# Nanobody variants against a Pseudomonadota toxin

The target was a toxin from Pseudomonadota.

Target sequence: MSRKYVLSPMAEADLEGIWIYTAQKWSTAQAESYTNDIIDAFEGIATGRKVGRPALVREGYLKALIGMHAIYHQIRGEVIAIIRILHQSMDVDRHL

Starting nanobody, numbered sequentially along the chain: EVQLVESGGGLVQPGGSLRLSCAASGFTFHRFQIIGWVRRAPGKGEELVAYILLASGRTWYADSVKGRFTISADISKNTAYLQMNSLRVEDTAVYYCARVNLYPGADYYYDYWGQGTLVTVSS

Backbone model:
């Protein structure tokens, strides 16, 4: 069963930051490609094609990996809540 | 002042079409925002009928409107649209445009919605 997804305000900002960084470091084409990969991962989570695993000690949080980032999310009934998209090297407790 | 302003509602017969517009003022659409259309009918709660993830163009539709409604956006014009075809009496509602967010402690969160635009489907 396919679920819809929504982004938290902070996840929107995370994506924007990823796009800007990638565009500045490489190109706008690479920024589009990489952020589309991340968005495809949202769709994968929503359809069950991509399975998140329990994140650290944060109750109700799931973690799915894509590229150099982790998608922190929750399943809330028919909605996948995309909470944060953090570089895999980041301290999760400080950013969640 | 941040606003979303809806327009394009009116009276239409069953089977007809309308195109709603949603213009942002006081802010610009950003590439990873989700913009949605929510409707309220008398005696019923809110229903999110469609949304679009702006830059990617990815969409979602409620089963009640799938195949009949099409959401779109023109980021350069700060405007989103809802094309409503094959309208039915049960589509009668006030339609609101909103920014769609979800905080962990809430079911849905809608930013910046206006007065709405009335759609009446009646013979």
């Amino acid at each position: 069963m396919s679920r819809k997804y929504v982004l938290s305000p902070m996840a929107e900002a995370d994506l924007e930051g990823i796009w800007i960084y990638t565009a500045q470091k490489w190109s706008t084409a690479q920024a589009e490609s990489y952020t589309n990969d991340i968005i495809d991962a949202f769709e994968g989570i929503a359809t069950g094609r991509k399975v998140g695993r329990p994140a650290l000690v944060r109750e109700g949080y799931l973690k799915a990996l894509i590229g150099m980032h982790a998608i922190y999310h929750q399943i809330r009934g028919e909605v996948i809540a995309i909470i944060r998209i953090l570089h895999q090297s980041m301290d999760v407790d400080r950013h969640l | 002042e941040v606003q979303l302003v809806e327009s394009g509602g009116g009276l239409v017969q069953p089977g007809g079409s309308l195109r709603l517009s949603c213009a942002a003022s006081g802010f610009t659409f950003h590439r990873f925002q989700i913009i949605g259309w929510v409707r309220r009918a008398p005696g019923k709660g809110e229903e999110l009928v469609a949304y679009i993830l702006l830059a990617s163009g990815r969409t979602w539709y409620a089963d009640s409107v799938k195949g009949r409604f099409t959401i779109s956006a023109d980021i350069s014009k700060n405007t989103a649209y809802l094309q409503m075809n094959s309208l039915r009496v049960e589509d009668t509602a006030v339609y609101y445009c909103a920014r769609v967010n979800l905080y962990p402690g809430a079911d849905y969160y809608y930013d910046y919605w206006g007065q709405g635009t009335l759609v009446t489907v009646s013979s």

Structures and outcomes alike were computed rather than measured, with each mutation's effect inferred from a predicted complex.

## CDR1 and the target's helices

The first round changed R to K at position 31 and S to T at position 56, and the variant was predicted to bind far worse than its parent, the starting design. In CDR1, R31 had lain against target E16 and W19, forming a salt bridge with the glutamate, while S56 in CDR2 only grazed target N36 and I39. The variant could not be placed reliably. Lysine keeps the charge but lacks arginine's flat guanidinium group, which may have mattered beside a tryptophan, though the threonine could also have contributed.

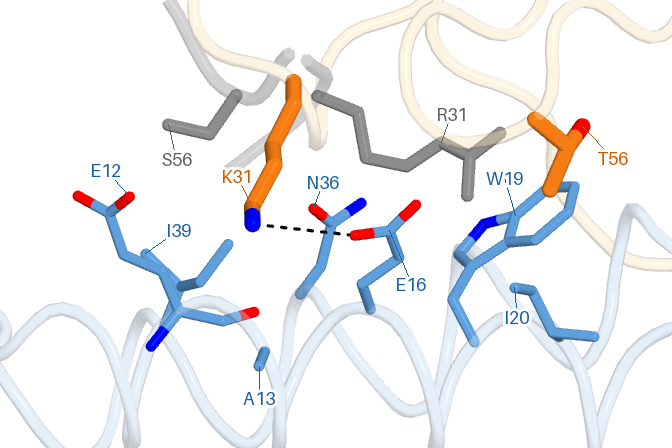
R to K at position 31 and S to T at position 56, with old side chains gray, new ones orange, and target residues including E16, W19, N36 and I39 blue. In every panel, a dashed line is a polar contact in that particular model; a bond that most other predictions lack is treated as absent in the text.

With F to V at position 32 and R to Y at position 58 swapped in, the nanobody ended up a far weaker predicted binder. Its F32 had nestled among target L15, E16, W19, T35 and I39, and its R58 had rested on target I39 while pairing with D40 and E43. No dependable pose emerged. Valine probably underfilled the largely hydrophobic patch, and tyrosine had no positive charge for the acidic pair.

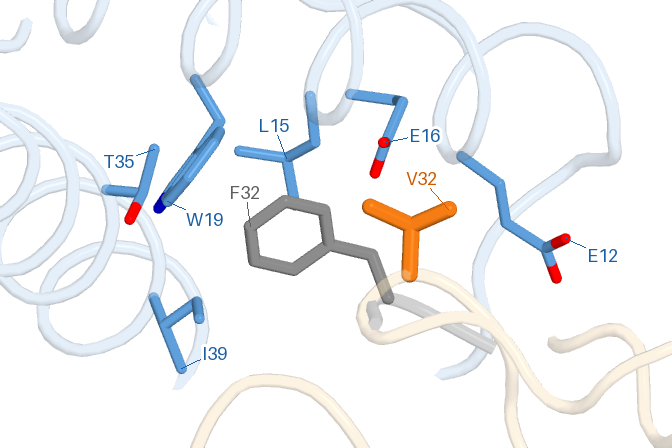
F to V at position 32, overlaid on the parent's pose near target L15, W19 and I39.

The variant with R to K at position 31 and F to L at position 32 was built from the same parent and was modelled as much the weaker binder. Both mutations altered side chains that had met target E16 and W19, and the binding mode became uncertain. Leucine is hydrophobic, but may not have matched the ring's shape.

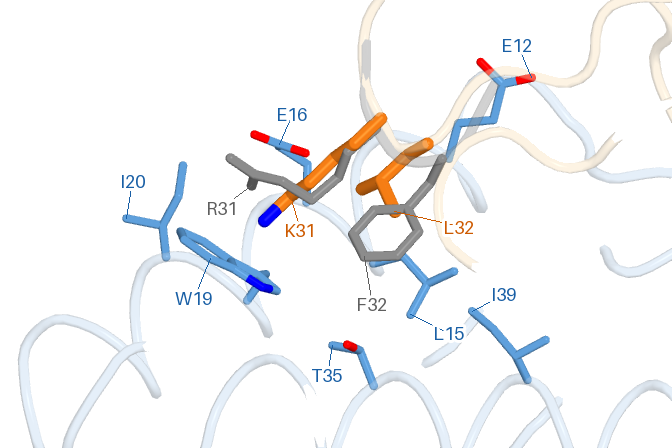
F to L at position 32 and R to K at position 31, overlaid on the parent's pose beside target E16 and W19.

Set against the parent, F to G at position 32 with A to S at position 106 gave far inferior predicted binding. Glycine removed the ring from the target's helices altogether, whereas A106 in CDR3 had merely brushed target R76. The ring seemed the likelier loss, although there was no trustworthy complex to inspect.

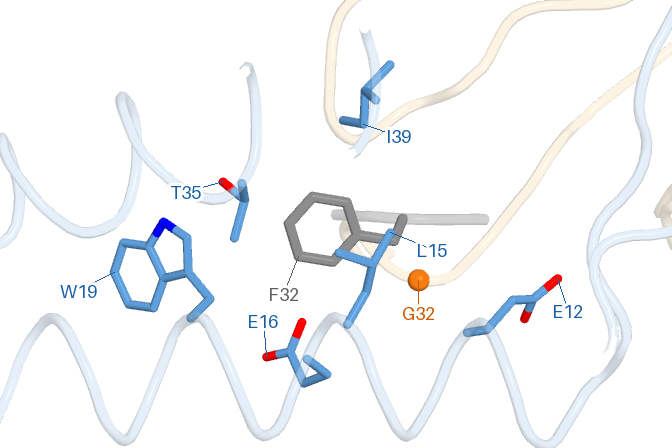
F to G at position 32, superimposed on the parent's pose with target L15, W19, T35 and I39.

R to L at position 31 with F to G at position 32 came out far behind the parent in the prediction. This pair removed both the charge facing target E16 and the ring beside target W19, presumably leaving CDR1 little to hold on with. The nanobody found no convincing position.

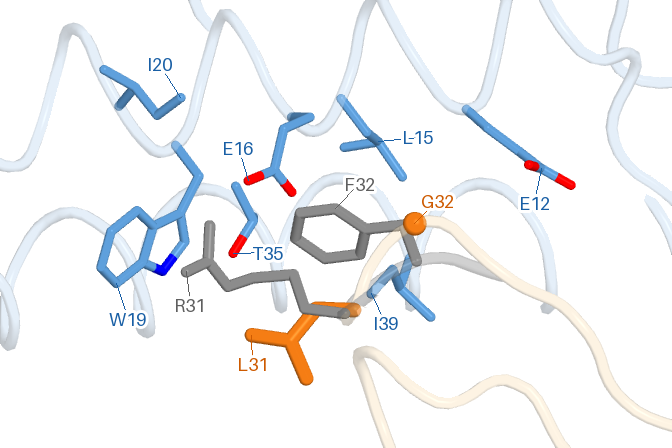
F to G at position 32 and R to L at position 31, on the parent's pose near target E16 and W19.

The variant with F to Y at position 32 and Y to I at position 103 was predicted to bind far worse. Its placement was again unreliable. Tyrosine kept the ring, but its hydroxyl may have been awkward to bury near target L15 and I39. The binder's Y103 had leaned on target P9, so either mutation could have been responsible.

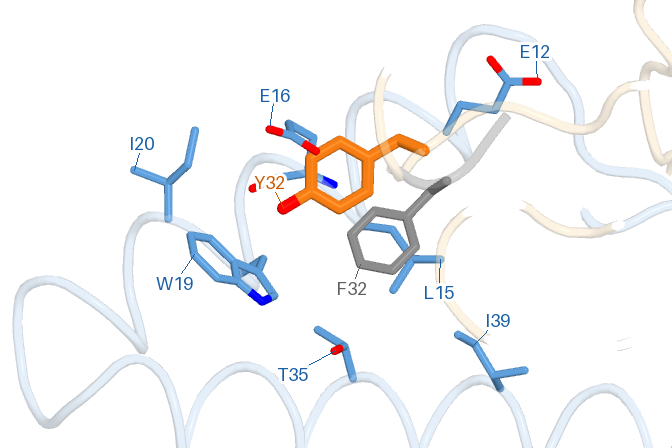
F to Y at position 32, overlaid on the parent's pose among target L15, W19, T35 and I39.

## The loops around the rim

Swapping in Y to S at position 103 and A to S at position 106 gave a stronger predicted binder. Neither serine held a steady contact, and binder Y108 came off target V79. Elsewhere, however, binder L102 gained a backbone-to-backbone hydrogen bond with target L7, while binder I34 and Y109 settled against target Y5 and V6, respectively. Shedding the tyrosine beside target P9 may have let CDR3 align with the strand, though the mutations were not separated. Both were carried forward in the new parent.

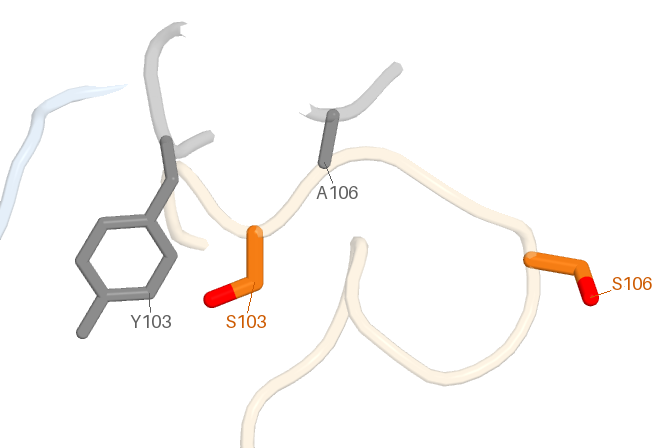
Y to S at position 103 and A to S at position 106, with the old binder laid onto the new pose and no target residue near enough to draw.

Built from that parent, the variant with R to G at position 31 and F to V at position 32 was computed to be much the weaker binder. It lacked the side chains that had gripped target E16 and W19, and had no well-defined pose. The revised CDR3 apparently could not compensate.

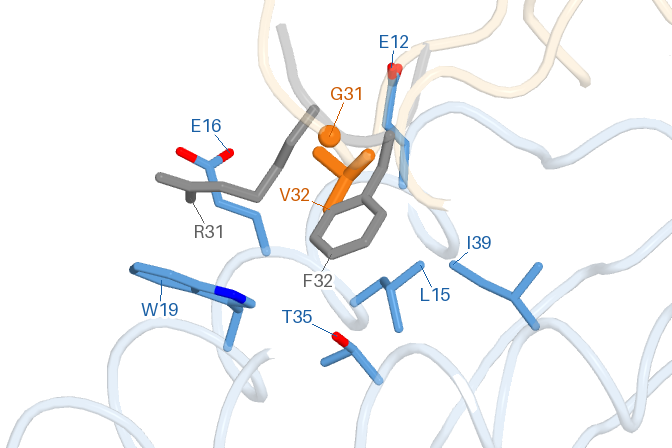
F to V at position 32 and R to G at position 31, with target L15, E16, W19 and I39.

H to G at position 30 with S to A at position 56 was set against the parent, and its predicted binding was superior. Binder position 30 made no lasting contact before or after, A56 skimmed target N36 and I39 just as serine had, and binder Y109 lost its packing against target V79. These contacts did not explain the gain. The variant became the parent.

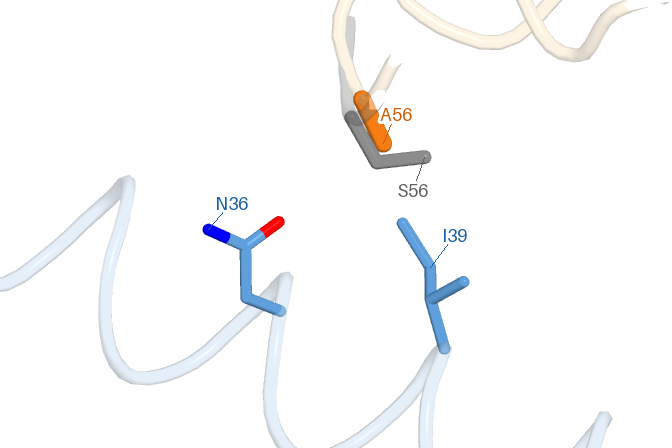
S to A at position 56, beside target N36 and I39.

## CDR3 along the target's strands

V to P at position 100 with G to F at position 105 came out behind the parent in the prediction. The proline sat more firmly on target V6 than valine had, while the phenylalanine found no steady partner. Meanwhile, the backbone hydrogen bond from binder L102 to target L7 disappeared. Adding proline and removing glycine both restrict a backbone, which may have pulled the loop out of alignment.

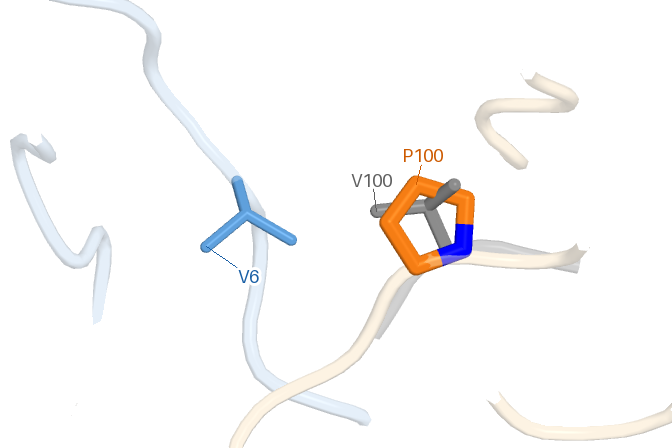
V to P at position 100, beside target V6.

The variant with N to Y at position 101 and G to Q at position 105 was predicted to bind about as well as the parent, which was retained. Tyrosine traded the asparagine's glancing contacts with target V6, L7 and E12 for packing against P9, and glutamine gave up a faint touch on target R76. These positions appeared fairly tolerant.

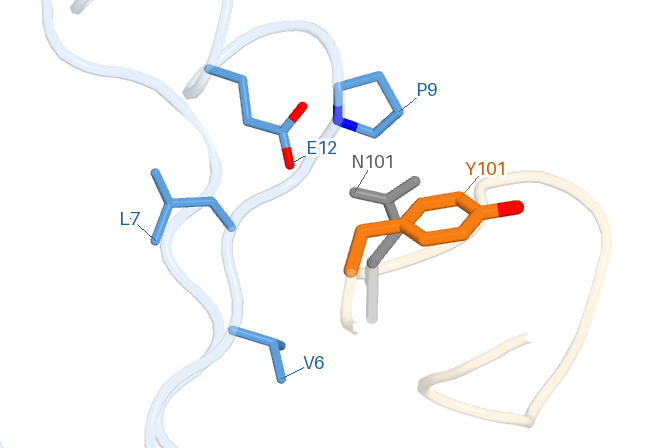
N to Y at position 101, with target V6, L7, P9 and E12.

## Across the strand and the helices

With R to N at position 31 and Y to T at position 51 swapped in, the nanobody ended up a weaker predicted binder. The short, neutral asparagine scarcely reached target E16, losing the salt bridge and the contact with W19. In CDR2, Y51 had lain along target K4 and hydrogen-bonded to the backbone of target Y5; threonine did neither. New packing between binder V100 and target V6 evidently did not make up the difference.

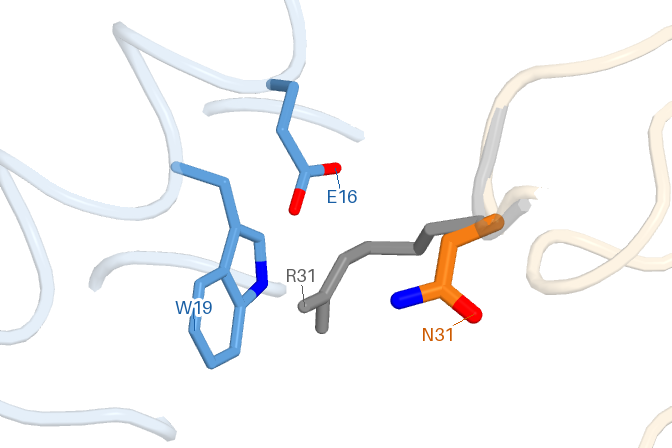
R to N at position 31, facing target E16 and W19.

The next round built R to N at position 31 and S to G at position 103 into the parent, giving much the weaker binder in the model. The salt bridge to target E16 was again lost, along with the serine's light touch on target R76 and the packing of binder L102 against target V6. The larger drop than in the previous round may have reflected a CDR3 loosened by glycine.

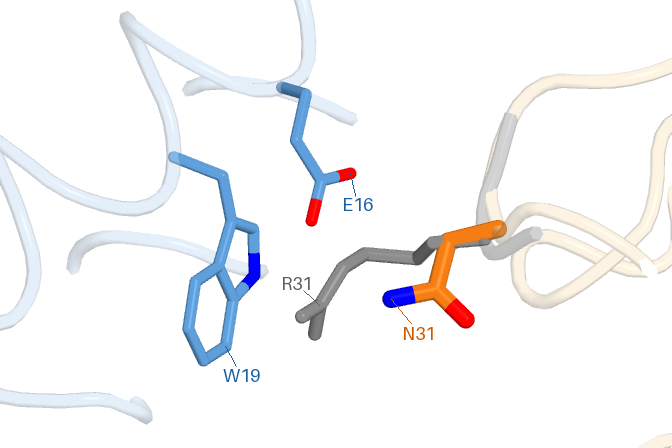
R to N at position 31 in this variant, with target E16 and W19.

Compared with the parent, Y to V at position 51 with Y to I at position 108 showed inferior computed binding. The isoleucine fitted against target V6 and V79, which Y108 had only skirted in this parent, and binder V100 also closed on target V6. But the valine at 51 lost target K4 and Y5, and binder L102 lost its bond to target L7. Extra hydrophobic contact seemed a poor exchange for hydrogen bonds to the strand.

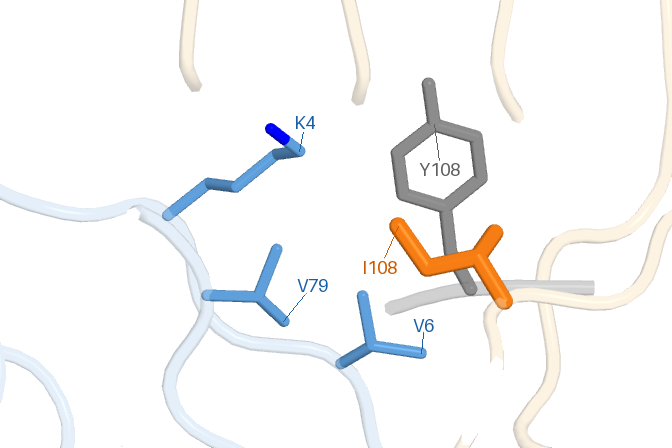
Y to I at position 108, near target K4, V6 and V79.

I to E at position 34 with Y to H at position 51 was predicted to fall far behind the parent. The glutamate contacted target V6 and L7 and hydrogen-bonded to the L7 backbone, but brought its negative charge close to target E12. Histidine kept only a tenuous hold on the strand, and binder L102 lost both its bond to target L7 and its contact with R76. Charge repulsion and these losses probably outweighed the gains, which included a hydrogen bond from binder Y108 to target K4.

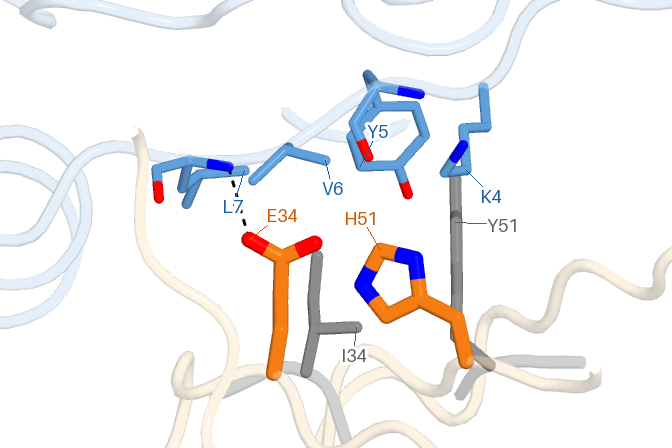
I to E at position 34 and Y to H at position 51, along target K4, Y5, V6 and L7.

The variant with F to I at position 32 and V to H at position 100 was predicted to bind far worse. No credible pose remained. Branched isoleucine probably fitted the target's helices less well than the flat ring, and histidine may have crowded the spot where valine had lightly met target V6 and E12.

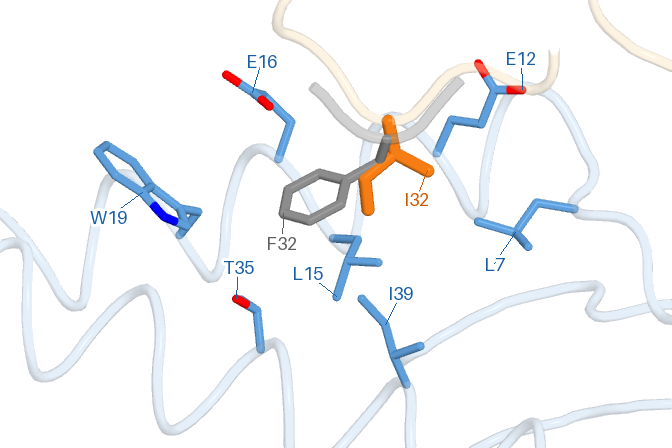
F to I at position 32, overlaid on the parent's pose with target L15, W19, T35 and I39.

## The whole interface

The best design came from round nine and was predicted to bind far better than the start. It carried H to G at position 30, S to A at position 56, Y to S at position 103 and A to S at position 106.

Its sequence: EVQLVESGGGLVQPGGSLRLSCAASGFTFGRFQIIGWVRRAPGKGEELVAYILLAAGRTWYADSVKGRFTISADISKNTAYLQMNSLRVEDTAVYYCARVNLSPGSDYYYDYWGQGTLVTVSS

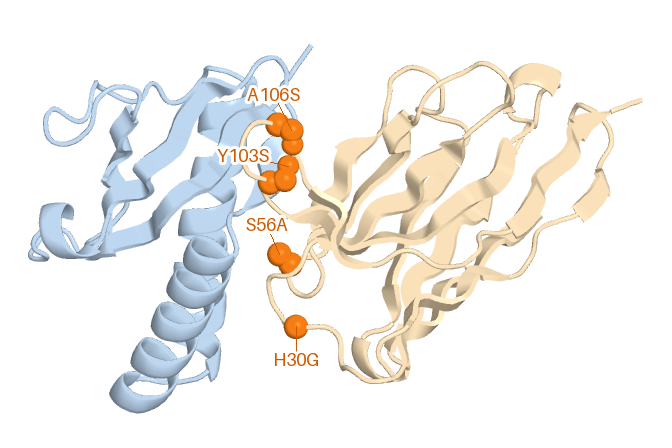
The final complex, with the target pale blue, the binder pale orange and side chains that differ from the start as orange spheres.

Against the target's helices, the predictions favored phenylalanine at binder position 32, arginine at 31 for target E16 and W19, and arginine at 58 for target D40 and E43. Every variant that replaced F32 fared far worse, although each carried a second mutation, and R58 was only ever changed alongside F32.

Along the strand, they favored tyrosine at binder position 51, long enough to lie on target K4 and reach the Y5 backbone, supported by the binder's hydrophobic L53 and W60. They also favored a CDR3 that let L102 pack against target V6, S8, R76 and A81 while pairing with the L7 backbone. Serines at binder positions 103 and 106 accompanied that arrangement, with the S106 backbone bonding to target R76 in the final complex. The changes to avoid were those that stripped the CDR1 anchors, shortened Y51, put an acid near target E12, or gained side-chain packing at the expense of backbone pairing.